Side-chain edits in a minibinder against a bacterial PAS domain

A phenylalanine on a target β-strand marked the site, with a pair of arginines on one side and aliphatic residues leading toward the terminal helices on the other. The target was a bacterial PAS domain S-box protein, and the binder was an 88-residue helical design. All structures and binding outcomes were computed, and none was measured.

Target sequence: MQNVLNSIEIAVLFLDQNLNVRRYTERAAAIISLRESDIGRPLSDLTSSLRYPELQDDASRTLETLATSEKQITTSDDRWFSVRIIPYRRLDNVIDGVVITLVDITETKNLESALRHKPEA

Starting binder sequence: MSEYEEEILELLEELLEQLEEMIEDRDGDPPGAMDAVIDFIENDDQEEFNSVAEKLNDDGFSEDEQEDFIIALVEAQALYQLYKRLRQ

Computed backbone of the complex, before any changes:
């Protein structure tokens, strides 16, 4: 019985201003099969591990608009992820890249569905 | 409260403790810094996020330290959003 953390998975990935991989958490490595050799690789080389064909366009738009992008996607194994793309500035108000978070929301979706279909009493 | 909601809160508390420890390790980091962090987490405002990132740089956080802090920050904000969705 694996009781710790149950089903909450949060992955974080940093991309530079050219949308190349800069840094990632261990959870991100597990979810999208990242390795240390992927540092410096373009995001487009990595999109095949997710069902998110618009990912690069959304990341580019975030860099251009400086507005957070959020989209919910599904995976082939029927999990739901909320993907947020957040513009990230570090120095001199110059955009440094983006931070991407992937949050497993499968259990949230299940709980929300149960609440909406609750029998009337 | 569901077991899932309870787990969210436990993880959020752990992350808030991490964020506080990172701030406390810095000379000159004022006590109000955690107030700004909590304000960002609760409001999900891009300008607050940018303000936190800029403050870390101004306070002399190295690139790695800033990224460590931002990771914990966005994880905490994500957990708060999940919790808020479930509580509506």
């Amino acid at each position: 019985m694996q009781n710790v953390l149950n089903s909450i998975e949060i992955a974080v990935l940093f991309l530079d201003q050219n949308l190349n991989v800069r840094r990632y958490t261990e959870r991100a490595a597990a979810i999208i099969s990242l390795r240390e050799s992927d540092i410096g690789r373009p995001l487009s080389d990595l999109t095949s591990s997710l069902r998110y064909p618009e990912l690069q366009d959304d990341a580019s738009r975030t860099l251009e608009t400086l507005a957070t992008s959020e989209k919910q996607i599904t995976t082939s194994d029927d999990r739901w992820f909320s993907v947020r793309i957040i513009p990230y500035r570090r120095l001199d108000n110059v955009i440094d890249g983006v931070v991407i978070t992937l949050v497993d929301i499968t259990e949230t979706k299940n709980l929300e569905s149960a609440l909406r279909h609750k029998p009337e009493a | 409260m569901s077991e899932y909601e309870e787990e969210i809160l436990e993880l959020l508390e752990e992350l808030l403790e991490q964020l506080e420890e990172m701030i406390e390790d810095r000379d000159g980091d004022p006590p109000g810094a955690m107030d700004a962090v909590i304000d960002f987490i609760e409001n999900d405002d891009q300008e607050e996020f940018n303000s936190v990132a800029e403050k870390l740089n101004d306070d002399g956080f190295s690139e790695d330290e800033q990224e460590d802090f931002i990771i914990a920050l966005v994880e905490a904000q994500a957990l708060y959003q999940l919790y808020k969705r479930l509580r509506q």

In the starting model, binder helix 4 lay across the target's sheet around Phe14, helix 3 met the strand carrying target Ile86 and Tyr88, and helix 1 faced the terminal helices. Each step applied several edits together to the incumbent, the best design so far, so no outcome could be assigned to one edit alone.

Step 1. Carrying Gln66 to Glu, Gln77 to Glu and Arg85 to Tyr, the binder was predicted to be impaired relative to the incumbent. The new glutamates formed salt bridges with target Arg90 and Arg84, respectively. However, Tyr85 reduced the salt bridge with target Glu112 to a hydrogen bond, and binder Leu82 left target Val103. These losses may have outweighed the added charge pairs.

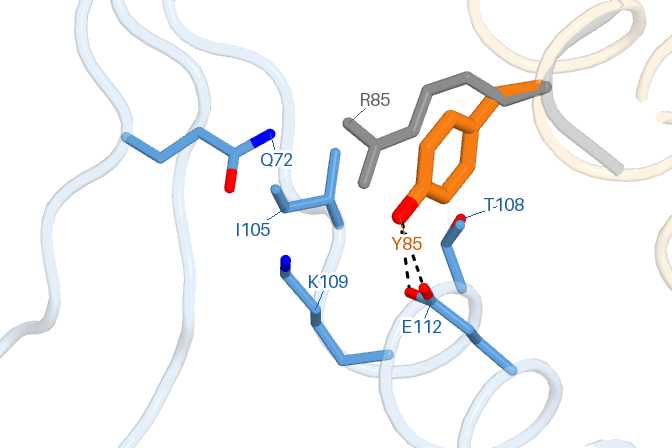
Arg85 to Tyr beside target Thr108, Lys109 and Glu112, with the old side chain gray, the new one orange and target residues blue. Only one of the repeated predictions is pictured each time, with dashes for its possible hydrogen bonds; the text follows the consensus of the predictions, so the two can differ.

Step 2. With Glu7 to Lys, Phe49 to Leu and Glu67 to Ser, the modelled interaction suffered. Ser67 still lay against target Phe14 and Arg23 but lacked the charge to pair with Arg22 and Arg23. Leu49 only grazed target Ile86 and Tyr88, which the larger ring had covered, and Lys7 loosened contact with the target's N-terminal helix.

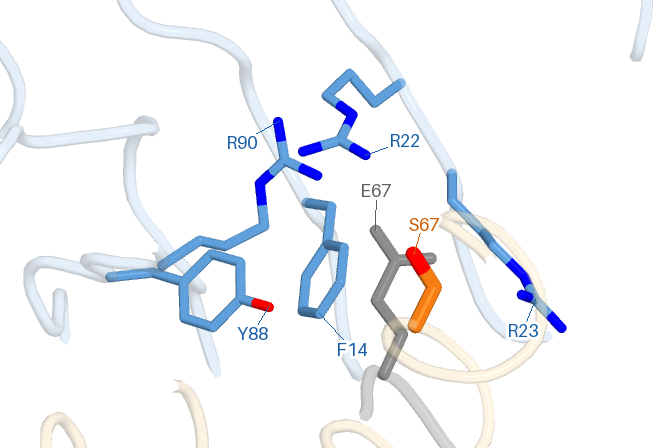
Glu67 to Ser beside target Phe14, Arg22 and Arg23.

Step 3. Combining Tyr4 to Asn, Gln46 to Leu and Arg85 to Tyr was likely a setback. Tyr4 had packed against target Ile8, Glu107, Thr108 and Leu111 and hydrogen-bonded to Thr108, whereas the short Asn4 held no stable contact. Leu46 could not keep the hydrogen bonds to target Thr68 and the Pro87 backbone, and the salt bridge from binder position 85 was again lost.

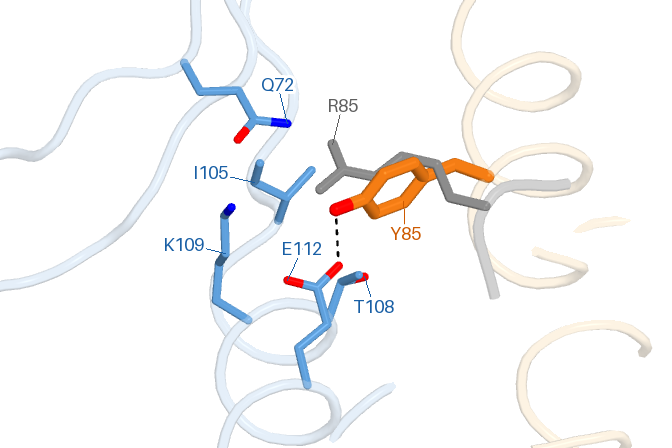
Arg85 to Tyr near target Thr108 and Glu112.

Step 4. Glu3 to Asp, Glu7 to Ile and Glu54 to Thr probably left the binder holding the target about as tightly as before. Binder positions 3 and 54 made little or no contact in either form. Ile7 kept the packing on target Ile8 but gave up Leu5 and a hydrogen bond to the Asn6 backbone, which therefore appeared dispensable. The incumbent was retained.

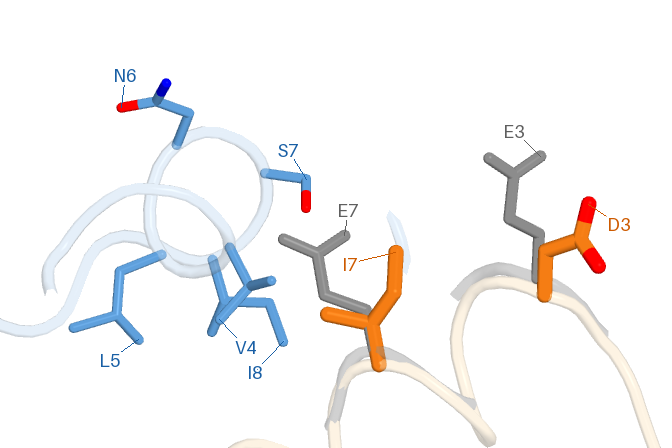
Glu7 to Ile and Glu3 to Asp, with target Leu5, Asn6 and Ile8.

Step 5. The variant with Leu11 to Phe, Ile71 to Val and Ala78 to Met was predicted to engage the target far less strongly than the incumbent. Phe11 only brushed target Ile8, where leucine had packed. Val71, although smaller, still met target Val12, Phe14 and Thr25, and Met78 added packing on target Arg84 and Val103. The contacts did not explain so large a decline.

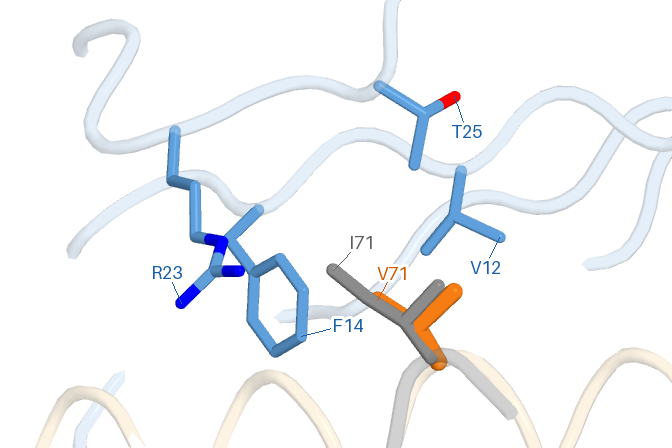
Ile71 to Val beside target Val12, Phe14 and Thr25.

Step 6. Carrying Glu3 to Tyr, Tyr4 to His and Glu7 to Met, the binder was impaired in predicted binding. His4 hydrogen-bonded to target Glu107 but lost tyrosine's packing across both terminal helices, suggesting that a smaller, more polar ring suited this surface poorly. Met7 retained only target Ile8, and Tyr3 made no lasting contact.

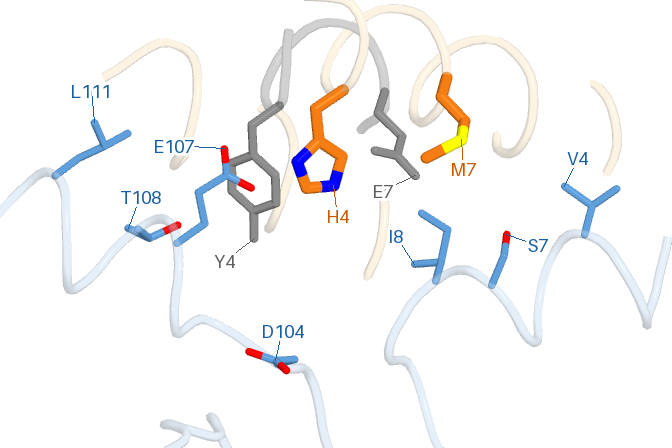
Tyr4 to His and Glu7 to Met, with target Ile8, Glu107, Thr108 and Leu111.

Step 7. With Leu11 to Phe, Asp68 to Glu and Glu75 to Leu, the computed interaction suffered greatly. Glu68 kept its charge but lost the salt bridge to target Arg23, while Leu75 packed on target Ile10 as glutamate had. Phe11 contacted target Ile8, but binder Tyr4 and Ile8 both lost their hold on that residue, possibly because the ring crowded them.

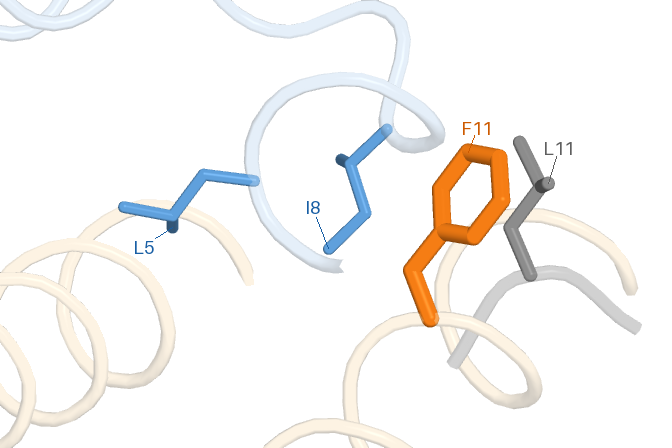
Leu11 to Phe beside target Leu5 and Ile8.

Step 8. Introducing Asp64 to Trp, Val74 to Trp and Glu75 to Phe was likely a major setback. The binder shifted on the target. Trp74 lay against target Ile86 and Tyr88, whereas valine had met Val12 and Thr101, and Phe75 moved from target Ile10 to Leu5, Ile8 and Val12. Trp64 had no stable contact, and binder Tyr4 lost much of its packing. The rings were probably too bulky for the original fit against the sheet.

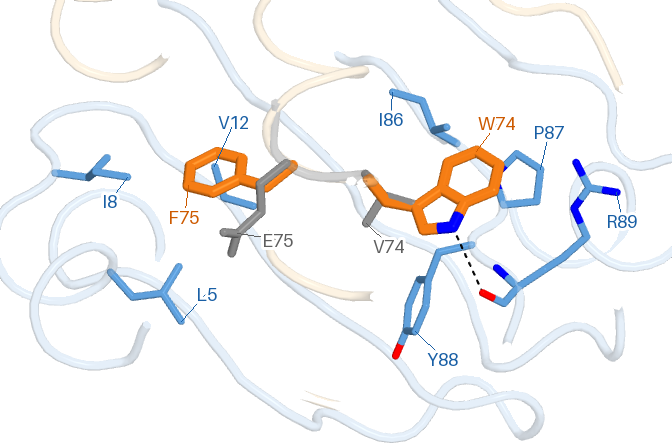
Val74 to Trp and Glu75 to Phe near target Ile8, Val12, Ile86 and Tyr88, with the old binder laid onto the new pose.

Step 9. Glu3 to Lys, Glu67 to Pro and Leu86 to Gln probably left the binder holding the target much less tightly. Pro67 lost the salt bridges to target Arg22 and Arg23 and may have distorted helix 4, since nearby binder Glu63 and Asp64 also lost bonds to those arginines. Gln86 exchanged packing on target Thr108 and Leu111 for a hydrogen bond to Thr108. Lys3 remained outside the interface.

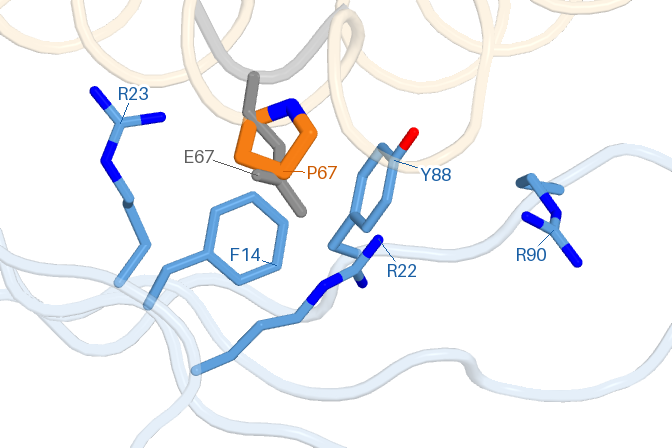
Glu67 to Pro beside target Phe14, Arg22 and Arg23.

Step 10. The variant with Glu63 to Asn, Glu67 to Asp and Asp68 to Arg was predicted to engage the target about as strongly as the incumbent, which was retained. Asn63 replaced its salt bridges with a hydrogen bond to target Arg90, and Arg68 brought a like charge near target Arg23. However, Asp67 paired with target Arg22, Arg23 and Arg90, and binder Asp64 gained a salt bridge to Arg23. The remaining acids apparently compensated.

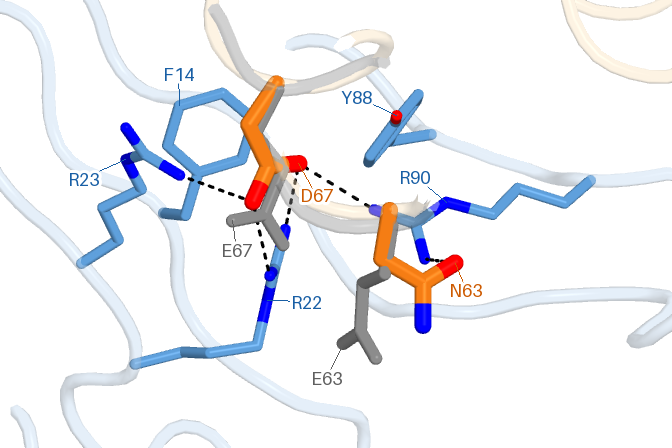
Glu67 to Asp and Glu63 to Asn, with target Arg22, Arg23 and Arg90.

Step 11. Carrying Tyr4 to Trp, Asp44 to Gln and Glu67 to Asn, the binder was severely impaired in predicted binding. Trp4 kept only target Ile8. Gln44 reduced the salt bridge with target Arg84 to a hydrogen bond, and Asn67 formed no salt bridge with target Arg22 or Arg23. Because the similarly sized Asp67 had kept those pairs, charge seemed more important than length there.

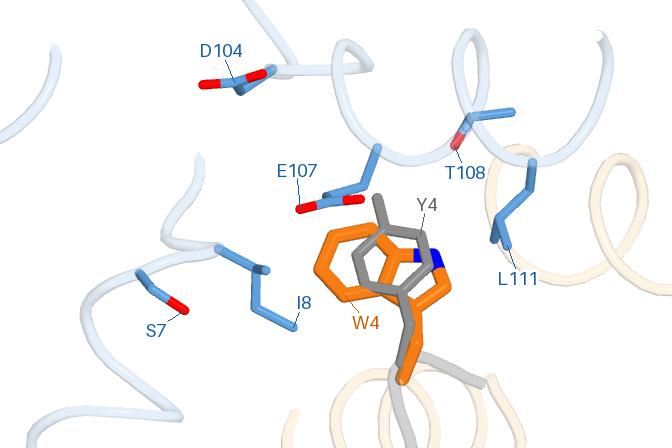
Tyr4 to Trp near target Ile8, Glu107, Thr108 and Leu111.

Step 12. With Ile70 to Trp, Ile71 to Asp and Arg85 to Trp, the predicted interaction suffered greatly. The variant could not be placed reliably on the target, so its contacts were unknown. Both isoleucines had packed on target Phe14, and adding bulk and a charge to that hydrophobic patch plausibly disrupted it. Trp85 also lacked the charge needed to pair with target Glu112.

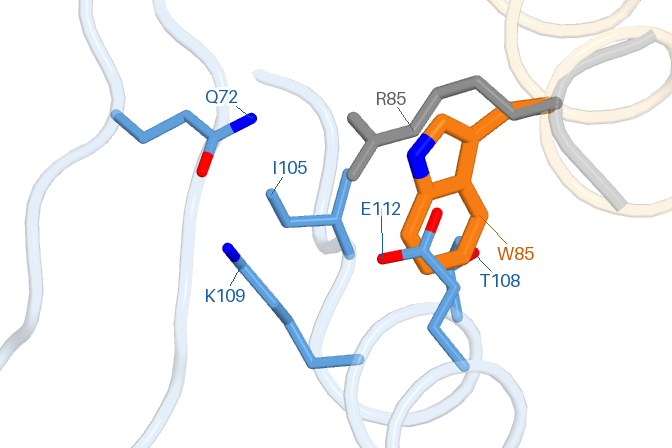
Arg85 to Trp near target Thr108 and Glu112, with the variant laid onto the incumbent's pose.

Step 13. Combining Leu11 to Gln, Gln66 to Leu and Glu75 to Gln was likely an improvement. Gln75 kept its packing on target Ile10, added Val12 and hydrogen-bonded to the Ile10 backbone. Its amide can donate a hydrogen bond, unlike a carboxylate, and may have suited this largely nonpolar patch better. Leu66 packed on target Tyr88 as well as Arg90, and Gln11 preserved contact with target Ile8. This variant became the incumbent.

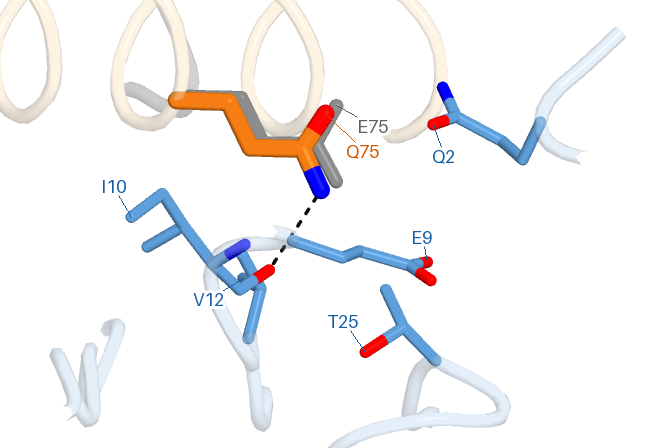
Glu75 to Gln beside target Ile10 and Val12.

Step 14. Leu15 to Tyr, Glu54 to Ala and Ile71 to Leu probably left the binder holding the target less tightly than the new incumbent. Tyr15 and Ala54 made no stable contact, although the latter removed a like charge near target Asp92. Leu71 kept target Val12 and Phe14 but lost Thr25, suggesting that isoleucine's shape fitted better. Binder Tyr4 also lost its hydrogen bond to target Thr108.

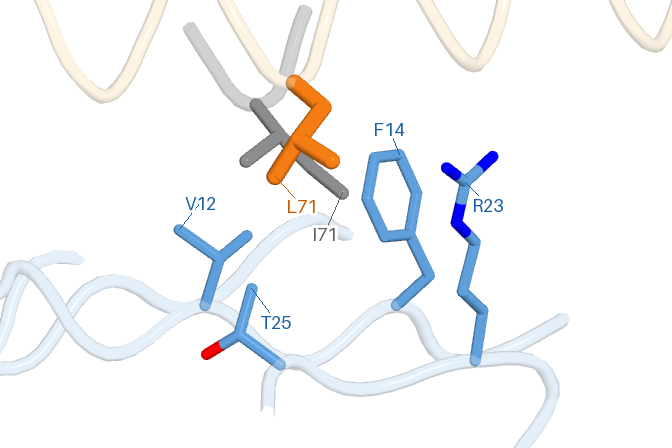
Ile71 to Leu beside target Val12, Phe14 and Thr25.

Step 15. The variant with Asp44 to Thr, Glu63 to Leu and Arg85 to Lys was predicted to engage the target far less strongly than the incumbent. The edits removed salt bridges to target Arg84, Arg22 and Glu112, respectively, leaving only glancing contacts. Lys85 remained positive but did not pair with target Glu112, so arginine's reach or its guanidinium group may have mattered.

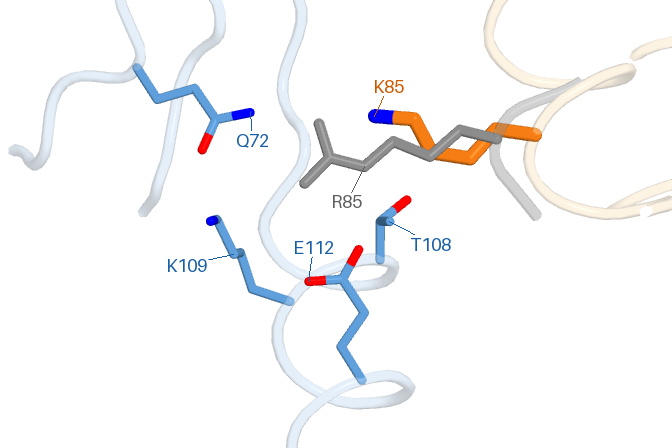
Arg85 to Lys near target Thr108, Lys109 and Glu112.

Step 16. Carrying Tyr4 to Trp, Glu54 to Asp and Leu66 to Met, the binder was impaired in modelled binding. Trp4 packed on target Ile8 and Glu107 but lost Thr108 and Leu111, so the larger ring again failed to reproduce tyrosine's contacts. Met66 only skimmed target Tyr88 and left Arg90, while Asp54 made marginal contact with that arginine.

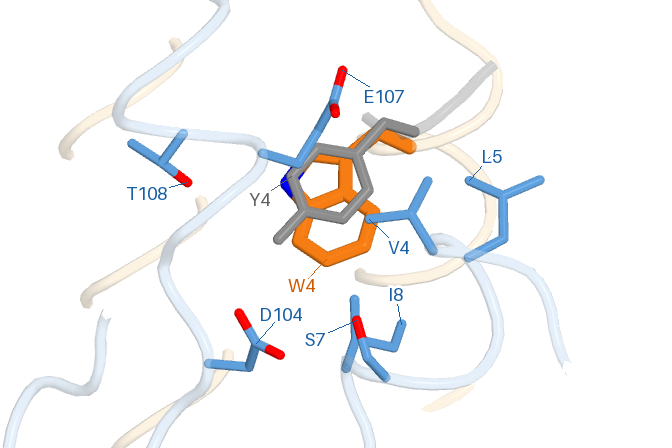
Tyr4 to Trp beside target Ile8, Glu107 and Thr108.

Step 17. With Leu66 to Glu, Leu79 to Trp and Leu82 to Phe, the computed interaction suffered greatly. Trp79 lost target Ile8 and reached Val103, Phe82 exchanged target Thr108 for Ile105, and Glu66 moved from target Tyr88 and Arg90 to Leu91. The whole binder shifted, losing its contacts from Gln46 to target Thr68 and from Phe49 to target Ile86. As in step 8, added bulk on helix 4 probably displaced it.

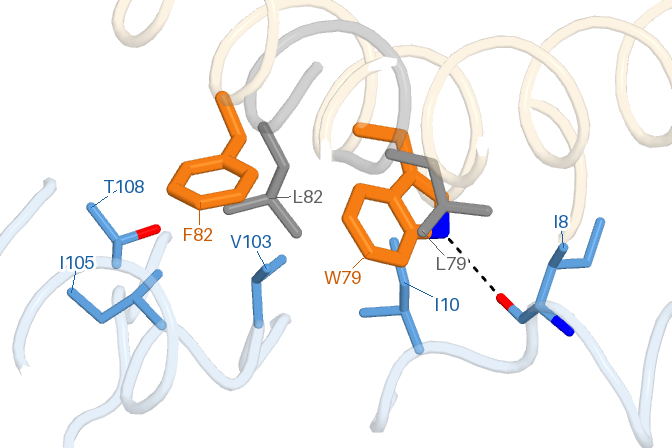
Leu82 to Phe and Leu79 to Trp, with target Ile8, Ile10, Val103, Ile105 and Thr108.

Step 18. Introducing Glu10 to Phe, Glu14 to Ser and Gln46 to Asp was likely neutral for binding. Binder positions 10 and 14 stayed off the interface. Asp46 gave up packing on target Pro87 but hydrogen-bonded to both the side chain and backbone of target Thr68. New backbone hydrogen bonds to the target from binder Asn50 may have offset packing lost by binder Leu66 and Leu82. The incumbent was retained.

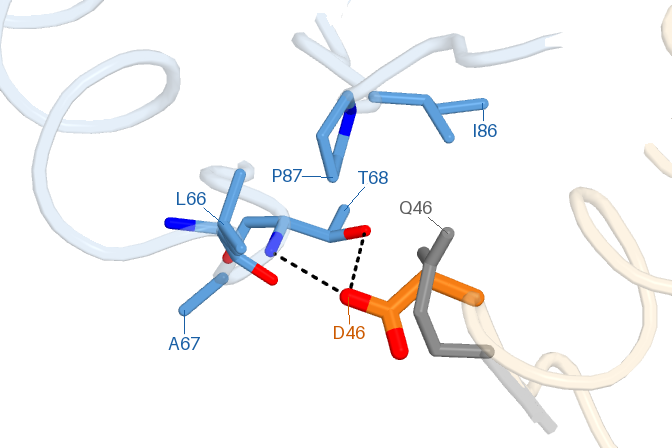
Gln46 to Asp beside target Thr68 and Pro87.

Step 19. Glu7 to Leu, Ala53 to Ile and Glu67 to Asp probably left the binder holding the target more tightly. Ile53 packed on target Tyr88, which alanine had hardly reached, although binder Leu66 lost that contact. Asp67 preserved the packing on target Phe14 and the salt bridges to Arg22 and Arg23, and Leu7 only brushed the target's N-terminal helix. The larger hydrophobic side chain at position 53 was a plausible source of the gain, and all three edits were kept.

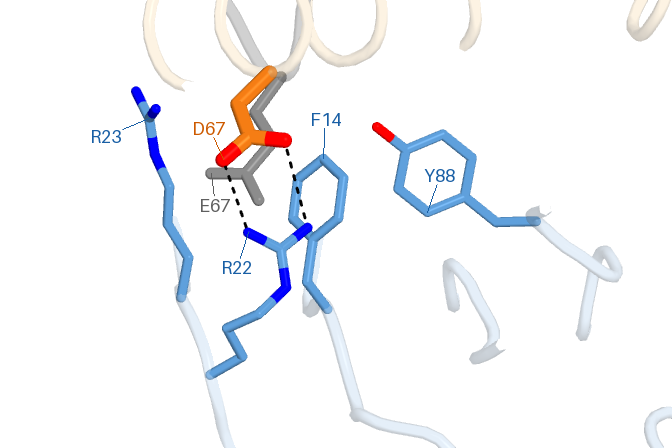
Glu67 to Asp beside target Phe14, Arg22 and Arg23.

The design from step 19 was the best overall and was predicted, with a confidently modelled interface, to bind better than the start. It carried Glu7 to Leu, Leu11 to Gln, Ala53 to Ile, Gln66 to Leu, Glu67 to Asp and Glu75 to Gln.

Final binder sequence: MSEYEELILEQLEELLEQLEEMIEDRDGDPPGAMDAVIDFIENDDQEEFNSVIEKLNDDGFSEDELDDFIIALVQAQALYQLYKRLRQ

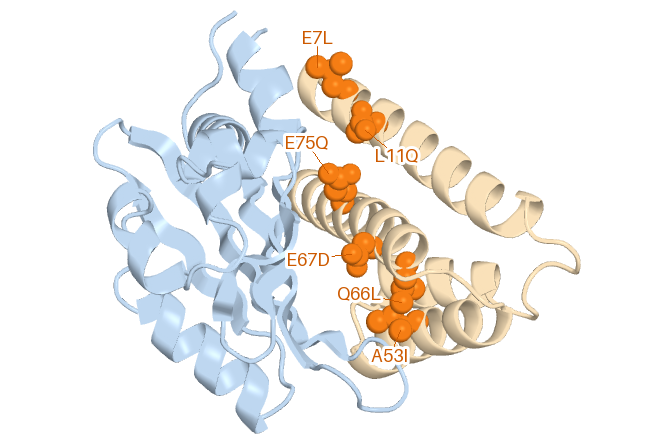
The final complex, with the target pale blue, the binder pale orange and side chains that differ from the start as orange spheres.

Although edits were never tested singly, the predictions favored a compact aliphatic face on the target's sheet: binder Ile70, Ile71 and Val74 over target Phe14 and Val12, continuing through Leu79, Leu82 and Leu86 toward the terminal helices. Binder Phe49 and Ile53 covered target Ile86 and Tyr88. Around this core, the predictions favored acids facing the target's arginines, especially Asp or Glu at binder position 67 for Arg22 and Arg23, and Asp44 for Arg84. Binder Glu63 and Asp68 could be replaced when neighboring acids took over.

The predictions also favored binder Tyr4 spanning the terminal helices, Arg85 paired with target Glu112, Gln75 at the target Ile10 backbone, and a hydrogen-bonding residue at position 46 for target Thr68. They argued against large aromatics at binder positions 11, 70, 74, 75, 79 and 82, against replacing Tyr4, Ile71 or Arg85 even with similar residues, and against removing the negative charge at position 44 or 67.